Interviewer: The target is GTP cyclohydrolase from Lactobacillaceae: MFENNRNRFATYGVIAQIPGELIDQVWSIIDNNLQGIFPLGQTLAFQLTNHNGTISYDYIQDNDVVASFDTDFPSDPGYPDLLLAYDDGENQTILLPDEANNN

The starting antibody Fv, numbered sequentially along each chain, is: VH: EVQLVQSGAEVKKPGESLKISCKGSGYKFTYRPIGWVRQMPGKGLEWMGVIYPHESDTRYSPSFQGQVTISADKSISTAYLQWSSLKASDTAMYYCARVTLLYYFGNELPYLDVWGKGTTVTVSS VL: QSVLTQPPSASGTPGQRVTISCSGSSSNSGFSIAYWYQQLPGTAPKLFIYRNDERASGVPDRFSGSKSGTSASLAISGLRSEDEADYYCAADDLSLGVVVFGTGTKVTVL

Co-folded model of the target and the binder:
């Protein structure tokens, strides 16, 4: 899952709320820090938290923080609390949780 | 409840082999690294190394590289610490601990959120 | 060279504030995050402080952490007899990519 040889997308809901740099950071985390280290299922969850004015991504599995990724990107109260990454076997998409129910 | 259950105390002679275990329960074992920490009698804590059970990647502290083997059997949620030939200086308490990773500006910073109760290893003639 | 130095002991009476320092060498100047572990006598260590100043779940708010440069500090306000333990700081040695524990501080409640 999440092999870096597939088409990668973000939903309009994600693009509207989050800068492209933070979207790119999710893919960088998957490729450089998760792949081969952790088992990757079809859906990955990333919690956004504010640590001293900057965004941290918490990689969540079964309501547990597995790993945390501090960034230098400023936090913004308009950012969502959670992002999902979904791999349907052909396409990989970053989406909001409420978009996962709109198939 | 998350628990790490370590194998019982061991009394050994120099030159003998030993494999001690750490069984994780209450979480998905392959989703967390397991670290090993030595504490010699009356001394502080020493980092030995870590295993990432998914593909059995291991990383050793330089002081322990080639001195011990860290392994895991993910089918039974168990990590191992192993010596091929024990020395009297291996007499210590050995802890396993579950790791949470913090990546801080590209640097991996593990911390130990759940600890086993330890396994006492005594090596004497 | 990968040394985190702590005072070997600290003491106080119940209700006092005790502060434990954790000092890195120049080779540790690359670490930015300190962690603190409590080890009660005869027991395994327990995570108390992570990310310099965040308390682990169940840790009383009288424990606080801070970090400035290559120096970290753990403070215990309102010292209680159950706080008598060994306390270890920990950090990553960025030059070696390994965890380093501090030398440890035995806290005694008088």
């Amino acid at each position: 899952m999440f092999e870096n040889n597939r088409n990668r997308f973000a939903t309009y809901g994600v693009i509207a709320q989050i800068p492209g740099e933070l979207i790119d950071q999710v893919w960088s985390i998957i490729d450089n820090n998760l792949q081969g280290i952790f088992p990757l299922g079809q859906t990955l969850a990333f919690q956004l938290t504010n640590h001293n004015g900057t965004i941290s991504y918490d990689y969540i599995q079964d309501n547990d923080v597995v790993a945390s990724f501090d960034t230098d990107f400023p936090s913004d109260p308009g950012y969502p609390d959670l992002l999902l990454a979904y791999d349907d076997g052909e396409n990989q998409t970053i989406l909001l949780p409420d978009e996962a129910n709109n198939n | 409840e998350v628990q790490l259950v370590q194998s019982g105390a061991e009394v050994k002679k120099p030159g003998e082999s030993l494999k001690i275990s750490c069984k994780g329960s209450g979480y998905k074992f392959t989703y967390r690294p397991i670290g090993w920490v030595r504490q010699m009698p009356g001394k502080g804590l020493e980092w030995m190394g870590v295993i990432y059970p998914h593909e059995s990647d291991t990383r050793y502290s330089p002081s322990f590289q080639g001195q011990v083997t860290i392994s895991a059997d993910k089918s039974i949620s168990t990590a191992y610490l192993q010596w091929s030939s024990l020395k009297a200086s291996d007499t210590a308490m050995y802890y396993c601990a579950r790791v949470t990773l913090l990546y801080y500006f590209g640097n991996e910073l593990p911390y130990l959120d759940v600890w086993g109760k330890g396994t006492t290893v005594t090596v004497s003639s | 060279q990968s040394v985190l130095t702590q005072p070997p002991s600290a003491s106080g009476t119940p209700g006092q504030r005790v502060t434990i320092s954790c000092s890195g060498s120049s080779s540790n100047s690359g670490f930015s995050i300190a962690y603190w572990y409590q080890q009660l006598p005869g027991t395994a260590p327990k995570l108390f402080i992570y990310r310099n100043d965040e308390r682990a779940s169940g840790v009383p708010d009288r424990f606080s952490g801070s970090k400035s440069g290559t120096s970290a500090s753990l403070a215990i306000s309102g010292l209680r007899s159950e706080d008598e333990a060994d306390y270890y700081c920990a950090a990553d040695d960025l030059s070696l990519g390994v965890v380093v524990f501090g030398t440890g501080t035995k806290v005694t409640v008088l």

Designer: All structures and binding outcomes here are computed, not measured.

Interviewer: The first trial changes heavy-chain Tyr31 to Phe, Tyr103 to Lys and Phe105 to Val. On the target, Tyr31 touches Pro39 and Gln61, Phe105 touches Thr71 and Asp72, and Tyr103 meets Asn33 and Phe69 while pairing backbones with Ser68 and Asp70. Is the interaction likely to be reinforced?

Designer: No, it's predicted to be badly undermined, with no reliable pose. Losing two aromatic rings from CDR-H3 may be responsible, but the substitutions aren't separated.

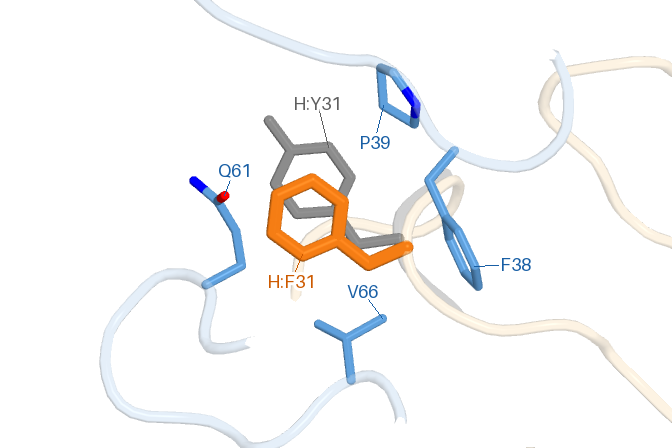
Heavy-chain Tyr31 to Phe, overlaid on the earlier pose near target Pro39 and Gln61, with the old side chain gray, the new orange and the target blue. Throughout, dashed lines are the polar contacts of just the one model drawn; some don't hold up in repeat predictions, and the text doesn't count them.

Interviewer: Heavy-chain Leu101 touches target Phe38 and hydrogen-bonds backbone to backbone with Ser68, which heavy-chain Leu102 also contacts. What is expected of Leu101 to Lys with Leu102 to Asn?

Designer: Predicted binding is greatly diminished. The complex has no dependable arrangement, perhaps because polar side chains are costly to bury here.

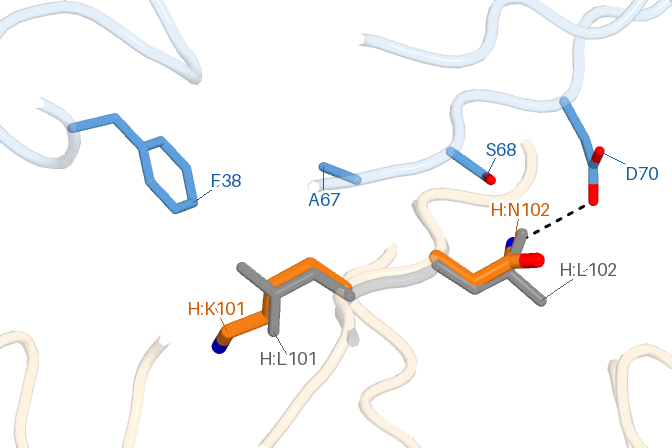
Heavy-chain Leu101 to Lys and Leu102 to Asn, with target Phe38 and Ser68.

Interviewer: Heavy-chain Pro33 grazes target Phe38. What does Pro33 to Ala do to affinity?

Designer: Nothing meaningful; predicted affinity holds steady. Alanine makes no lasting contact, but there was apparently little to lose.

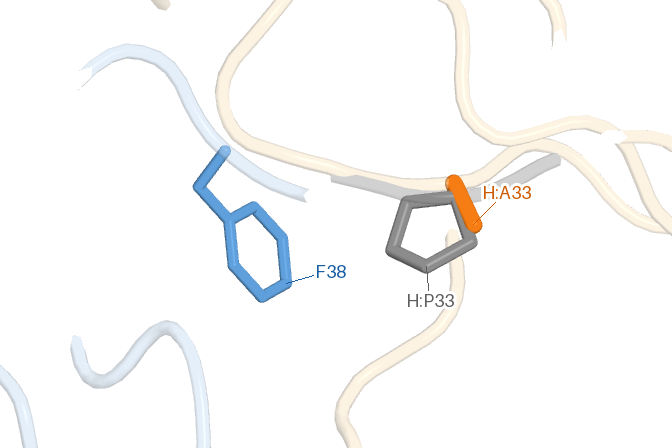
Heavy-chain Pro33 to Ala, with target Phe38.

Interviewer: Heavy-chain Tyr52 rests on target Ile37, and heavy-chain Arg98 forms a salt bridge with target Asp64. Is binding impaired by Tyr52 to Leu with Arg98 to Lys?

Designer: Yes, impaired in the prediction. Both replacements only brush those partners. Lysine keeps the charge but not the bridge, suggesting that arginine's reach matters, though either substitution could explain the loss.

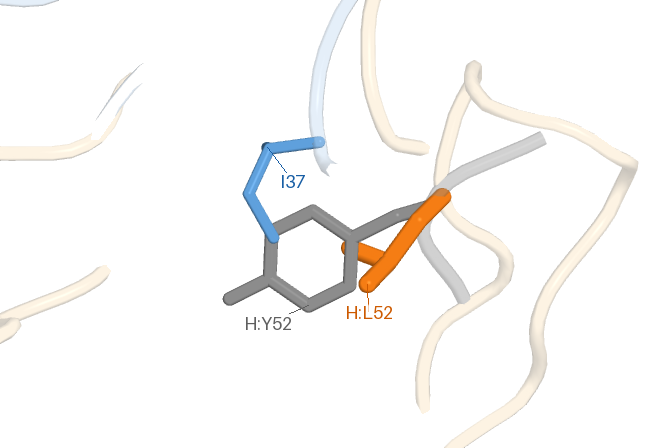
Heavy-chain Tyr52 to Leu, with target Ile37.

Interviewer: What's the effect of heavy-chain Tyr52 to Phe alone, at that same contact with target Ile37?

Designer: Positive, as modelled. Phenylalanine packs against target Ile37 and Phe38, and heavy-chain Pro33 settles onto Phe38 too, although heavy-chain Leu101 leaves it. Dropping the hydroxyl probably suits this hydrophobic patch. This becomes the template, the design that further substitutions build on.

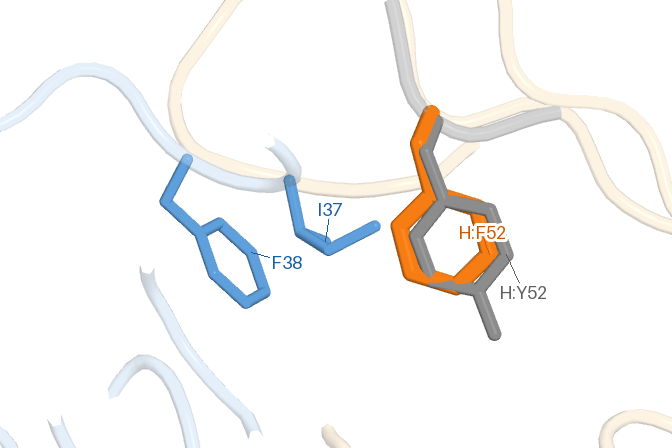
Heavy-chain Tyr52 to Phe, with target Ile37 and Phe38.

Interviewer: With that ring against target Ile37 and Phe38, would ordering heavy-chain Phe52 to Trp give me a better binder?

Designer: No, a much worse predicted binder. Tryptophan only skims both residues, and heavy-chain Pro33 and Glu55 lose their contacts. The larger ring seems to fit poorly.

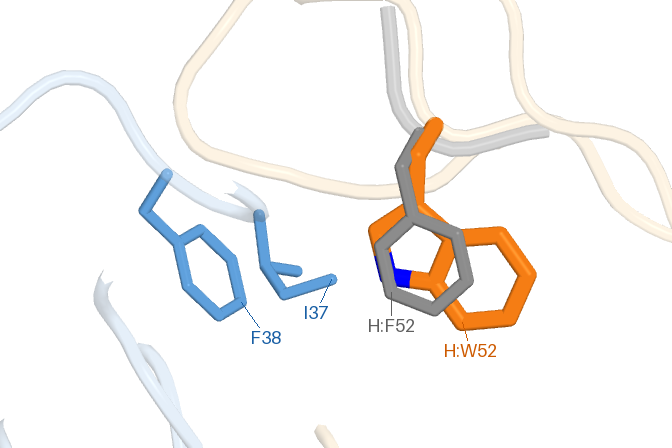
Heavy-chain Phe52 to Trp, with target Ile37 and Phe38.

Interviewer: Heavy-chain Tyr31 lies against target Pro39 and Gln61, and heavy-chain Tyr104 against target Asp70. Are Tyr31 to His and Tyr104 to His likely to reinforce the interaction?

Designer: Yes, it's predicted to be strongly reinforced, and both enter the template. His31 keeps the same partners, while His104 hydrogen-bonds to Asp70, which heavy-chain Phe105 now touches too. A compact hydrogen-bond donor plausibly suits that carboxylate, but the pair shares the credit.

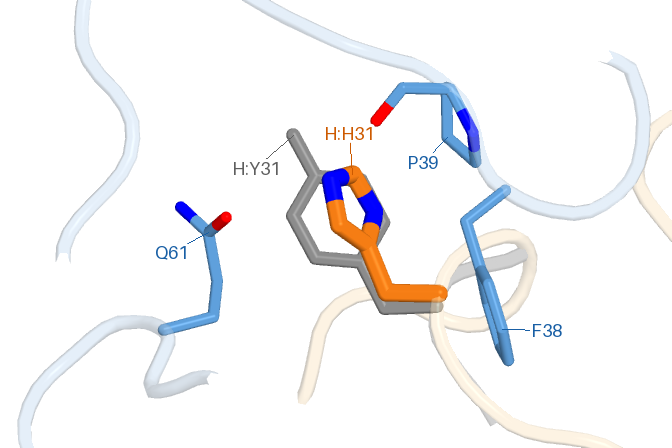
Heavy-chain Tyr31 to His, with target Phe38, Pro39 and Gln61.

Interviewer: Light-chain Arg51 leans on target His51 and forms a salt bridge with target Asp70. What's the expected outcome of Arg51 to Gly?

Designer: Binding is expected to diminish sharply. Glycine hardly reaches His51 and cannot make the bridge, so arginine's length and charge both look valuable.

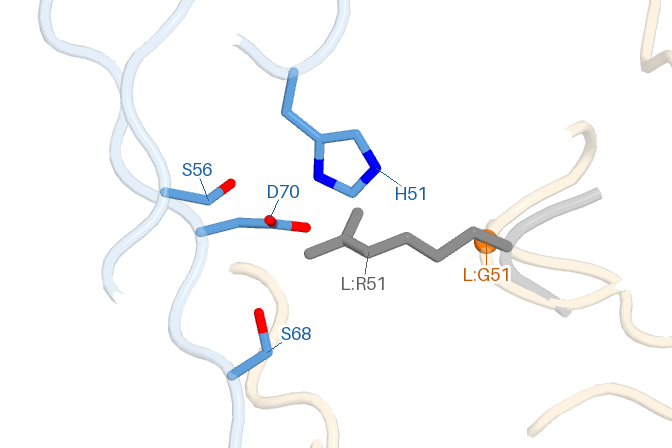
Light-chain Arg51 to Gly, with target His51, Ser68 and Asp70.

Interviewer: What do heavy-chain Thr30 to Val, Pro33 to Ala and Leu102 to Ile do to affinity? Thr30 grazes target Pro39, while the other two contact target Phe38 and Ser68, respectively.

Designer: Predicted affinity stays about level, so the template stands. Val30 packs against Pro39, Ala33 loses Phe38, and Ile102 only brushes Ser68 and Asp70. Small gains and losses may cancel.

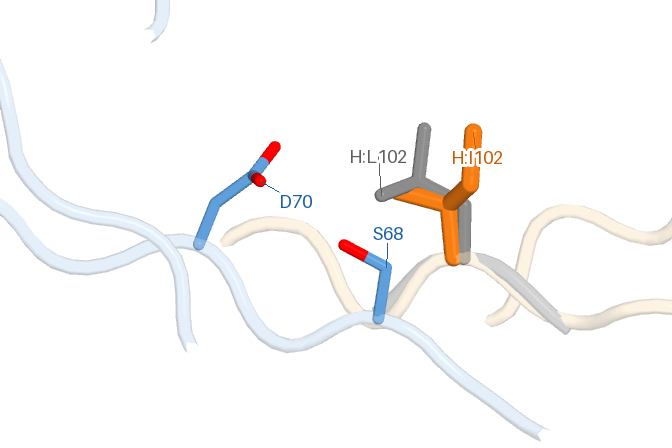
Heavy-chain Leu102 to Ile, with target Ser68 and Asp70.

Interviewer: Heavy-chain Thr100 sits against target Val65. Is binding impaired by Thr100 to Val?

Designer: Yes, it's predicted to be impaired. Valine makes only glancing contact with target Val65 and Val66. The two side chains are similar in shape, which suggests a role for threonine's hydroxyl.

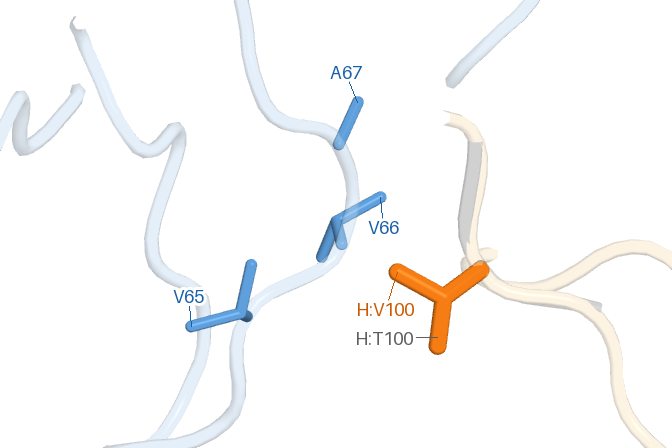
Heavy-chain Thr100 to Val, with target Val65, Val66 and Ala67.

Interviewer: What's the effect of heavy-chain Thr30 to Ile, Phe52 to Trp and His54 to Val? On the target, Thr30 grazes Pro39, Phe52 covers Ile37 and Phe38, and His54 spans all three.

Designer: Strongly negative, by the prediction. Ile30 and Trp52 both pack against the target, but Val54 makes no stable contact. Losing histidine's broad coverage may hurt, though tryptophan already fared badly alone.

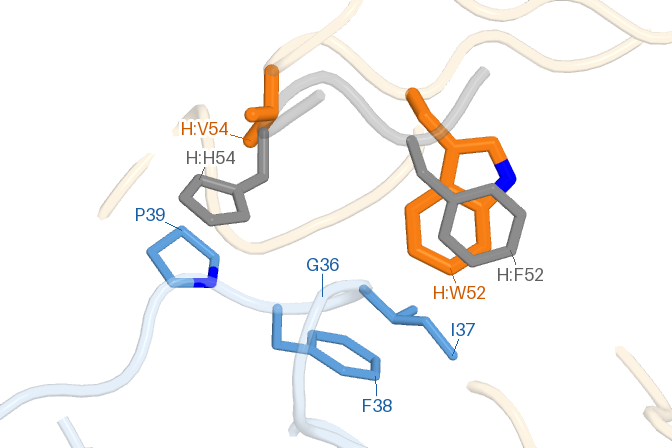
Heavy-chain His54 to Val and Phe52 to Trp, with target Ile37, Phe38 and Pro39.

Interviewer: Would heavy-chain Lys28 to Asn, Phe52 to Ile and Leu101 to Met give me a better binder? Lys28 forms a salt bridge with target Asp62, Phe52 covers target Ile37 and Phe38, and Leu101 pairs backbones with target Ser68.

Designer: No, a worse one, as computed. Met101 keeps the backbone bond, but Asn28 loses the bridge and Ile52 scarcely meets Ile37. Either loss could account for it.

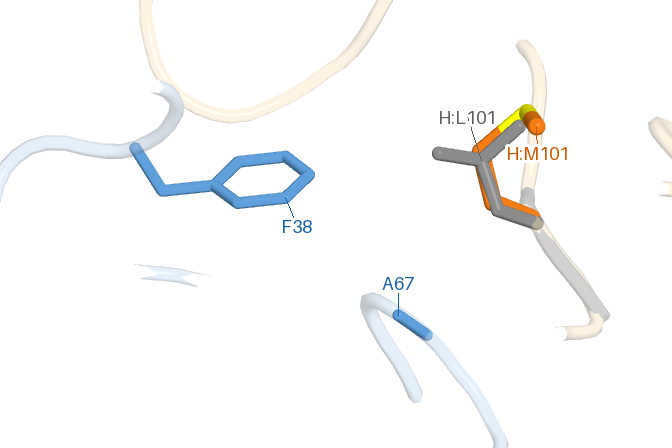
Heavy-chain Leu101 to Met, with target Phe38 and Ala67.

Interviewer: Take heavy-chain Leu102 to Val and Tyr103 to Gln, with light-chain Arg51 to Glu. On the target, Leu102 touches Ser68; Tyr103 meets Asn33, Ala67 and Phe69 and pairs backbones with Ser68 and Asp70; Arg51 engages His51 and Asp70. Is the interaction likely to be reinforced?

Designer: No, the modelled interaction is severely undermined, and no credible pose emerges. Glutamate would be expected to repel Asp70, and glutamine lacks the ring, but their effects can't be separated.

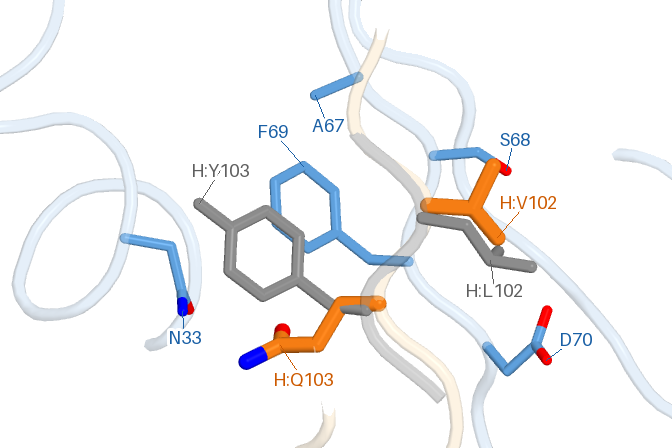
Heavy-chain Tyr103 to Gln and Leu102 to Val, with target Asn33, Ser68, Phe69 and Asp70.

Interviewer: What's expected of heavy-chain Tyr103 to Phe, Phe105 to Lys and Glu108 to Met? Tyr103 has those same contacts, Phe105 lies along target Asp70, Thr71 and Asp72, and Glu108 has no regular partner.

Designer: Binding is predicted to improve, and all three join the template. Phe103 retains the backbone bonds and the packing on Asn33 and Phe69, while heavy-chain Leu101 gains target Phe38 and Ala67. Neither Lys105 nor Met108 makes steady contact. A more positive loop may suit this acidic target, but no single substitution can be credited.

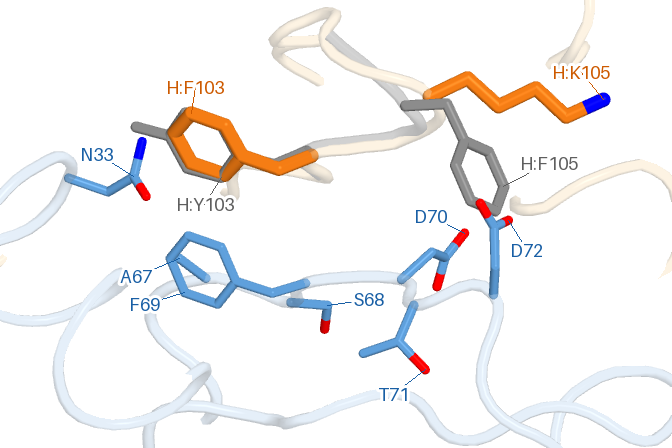
Heavy-chain Tyr103 to Phe and Phe105 to Lys, with target Asn33, Phe69, Asp70 and Asp72.

Interviewer: Heavy-chain Thr100 now only brushes target Val65 and Val66. What does Thr100 to Val do to affinity here?

Designer: It lowers predicted affinity again. Valine's own contacts are just as light, so they don't explain it. Heavy-chain Leu101 loses target Ala67, hinting that threonine helps shape the loop.

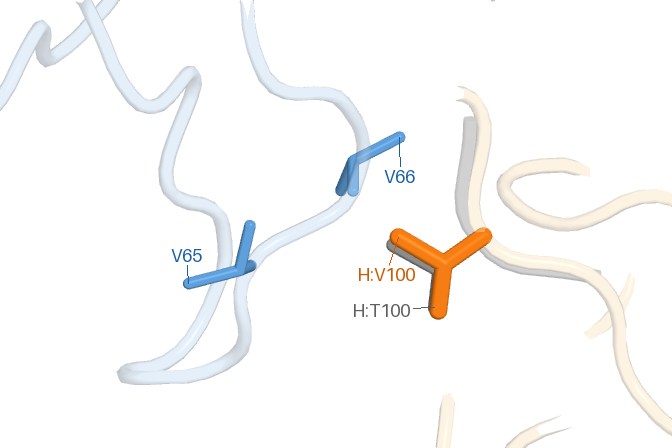
Heavy-chain Thr100 to Val, with target Val65 and Val66.

Interviewer: Which design comes out best?

Designer: The one carrying heavy-chain Tyr31 to His, Tyr52 to Phe, Tyr103 to Phe, Tyr104 to His, Phe105 to Lys and Glu108 to Met. It has a confidently modelled interface and is predicted to bind far better than the start.

Its sequence is: VH: EVQLVQSGAEVKKPGESLKISCKGSGYKFTHRPIGWVRQMPGKGLEWMGVIFPHESDTRYSPSFQGQVTISADKSISTAYLQWSSLKASDTAMYYCARVTLLFHKGNMLPYLDVWGKGTTVTVSS VL: QSVLTQPPSASGTPGQRVTISCSGSSSNSGFSIAYWYQQLPGTAPKLFIYRNDERASGVPDRFSGSKSGTSASLAISGLRSEDEADYYCAADDLSLGVVVFGTGTKVTVL

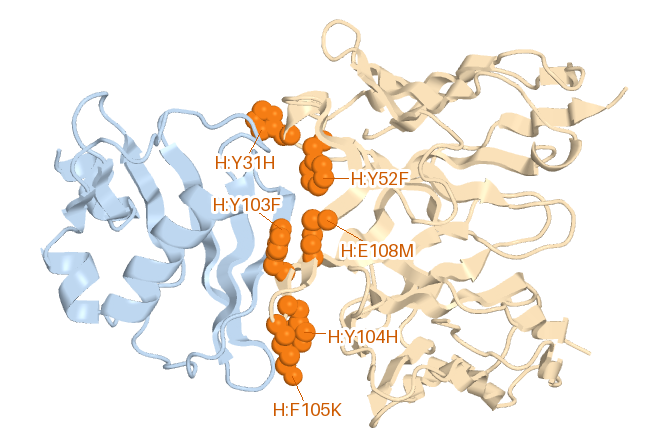
The final complex, with the target pale blue, the binder pale orange and the substituted side chains as orange spheres.

Interviewer: What does this target want from a binder?

Designer: The predictions favor backbone pairing with the target strand from Val66 to Asp70, through heavy-chain Leu101 and Phe103, with hydrophobic side chains at 101 and 102, an aromatic ring at 103 and threonine at 100. Around target Ile37, Phe38 and Pro39, they favor compact rings: heavy-chain Phe52, His54 and His31.

The target's aspartates are best met by positive charges or hydrogen-bond donors: heavy-chain Lys28 for Asp62, heavy-chain Arg32 and Arg98 for Asp64, and heavy-chain His104 with light-chain Arg51 for Asp70.

The clearest things to avoid are tryptophan at heavy-chain 52, valine at heavy-chain 100 and removing the light-chain Arg51 side chain. Aliphatic residues at heavy-chain 52 and polar ones at heavy-chain 101 to 103 also look unfavorable, though they appear only in combinations.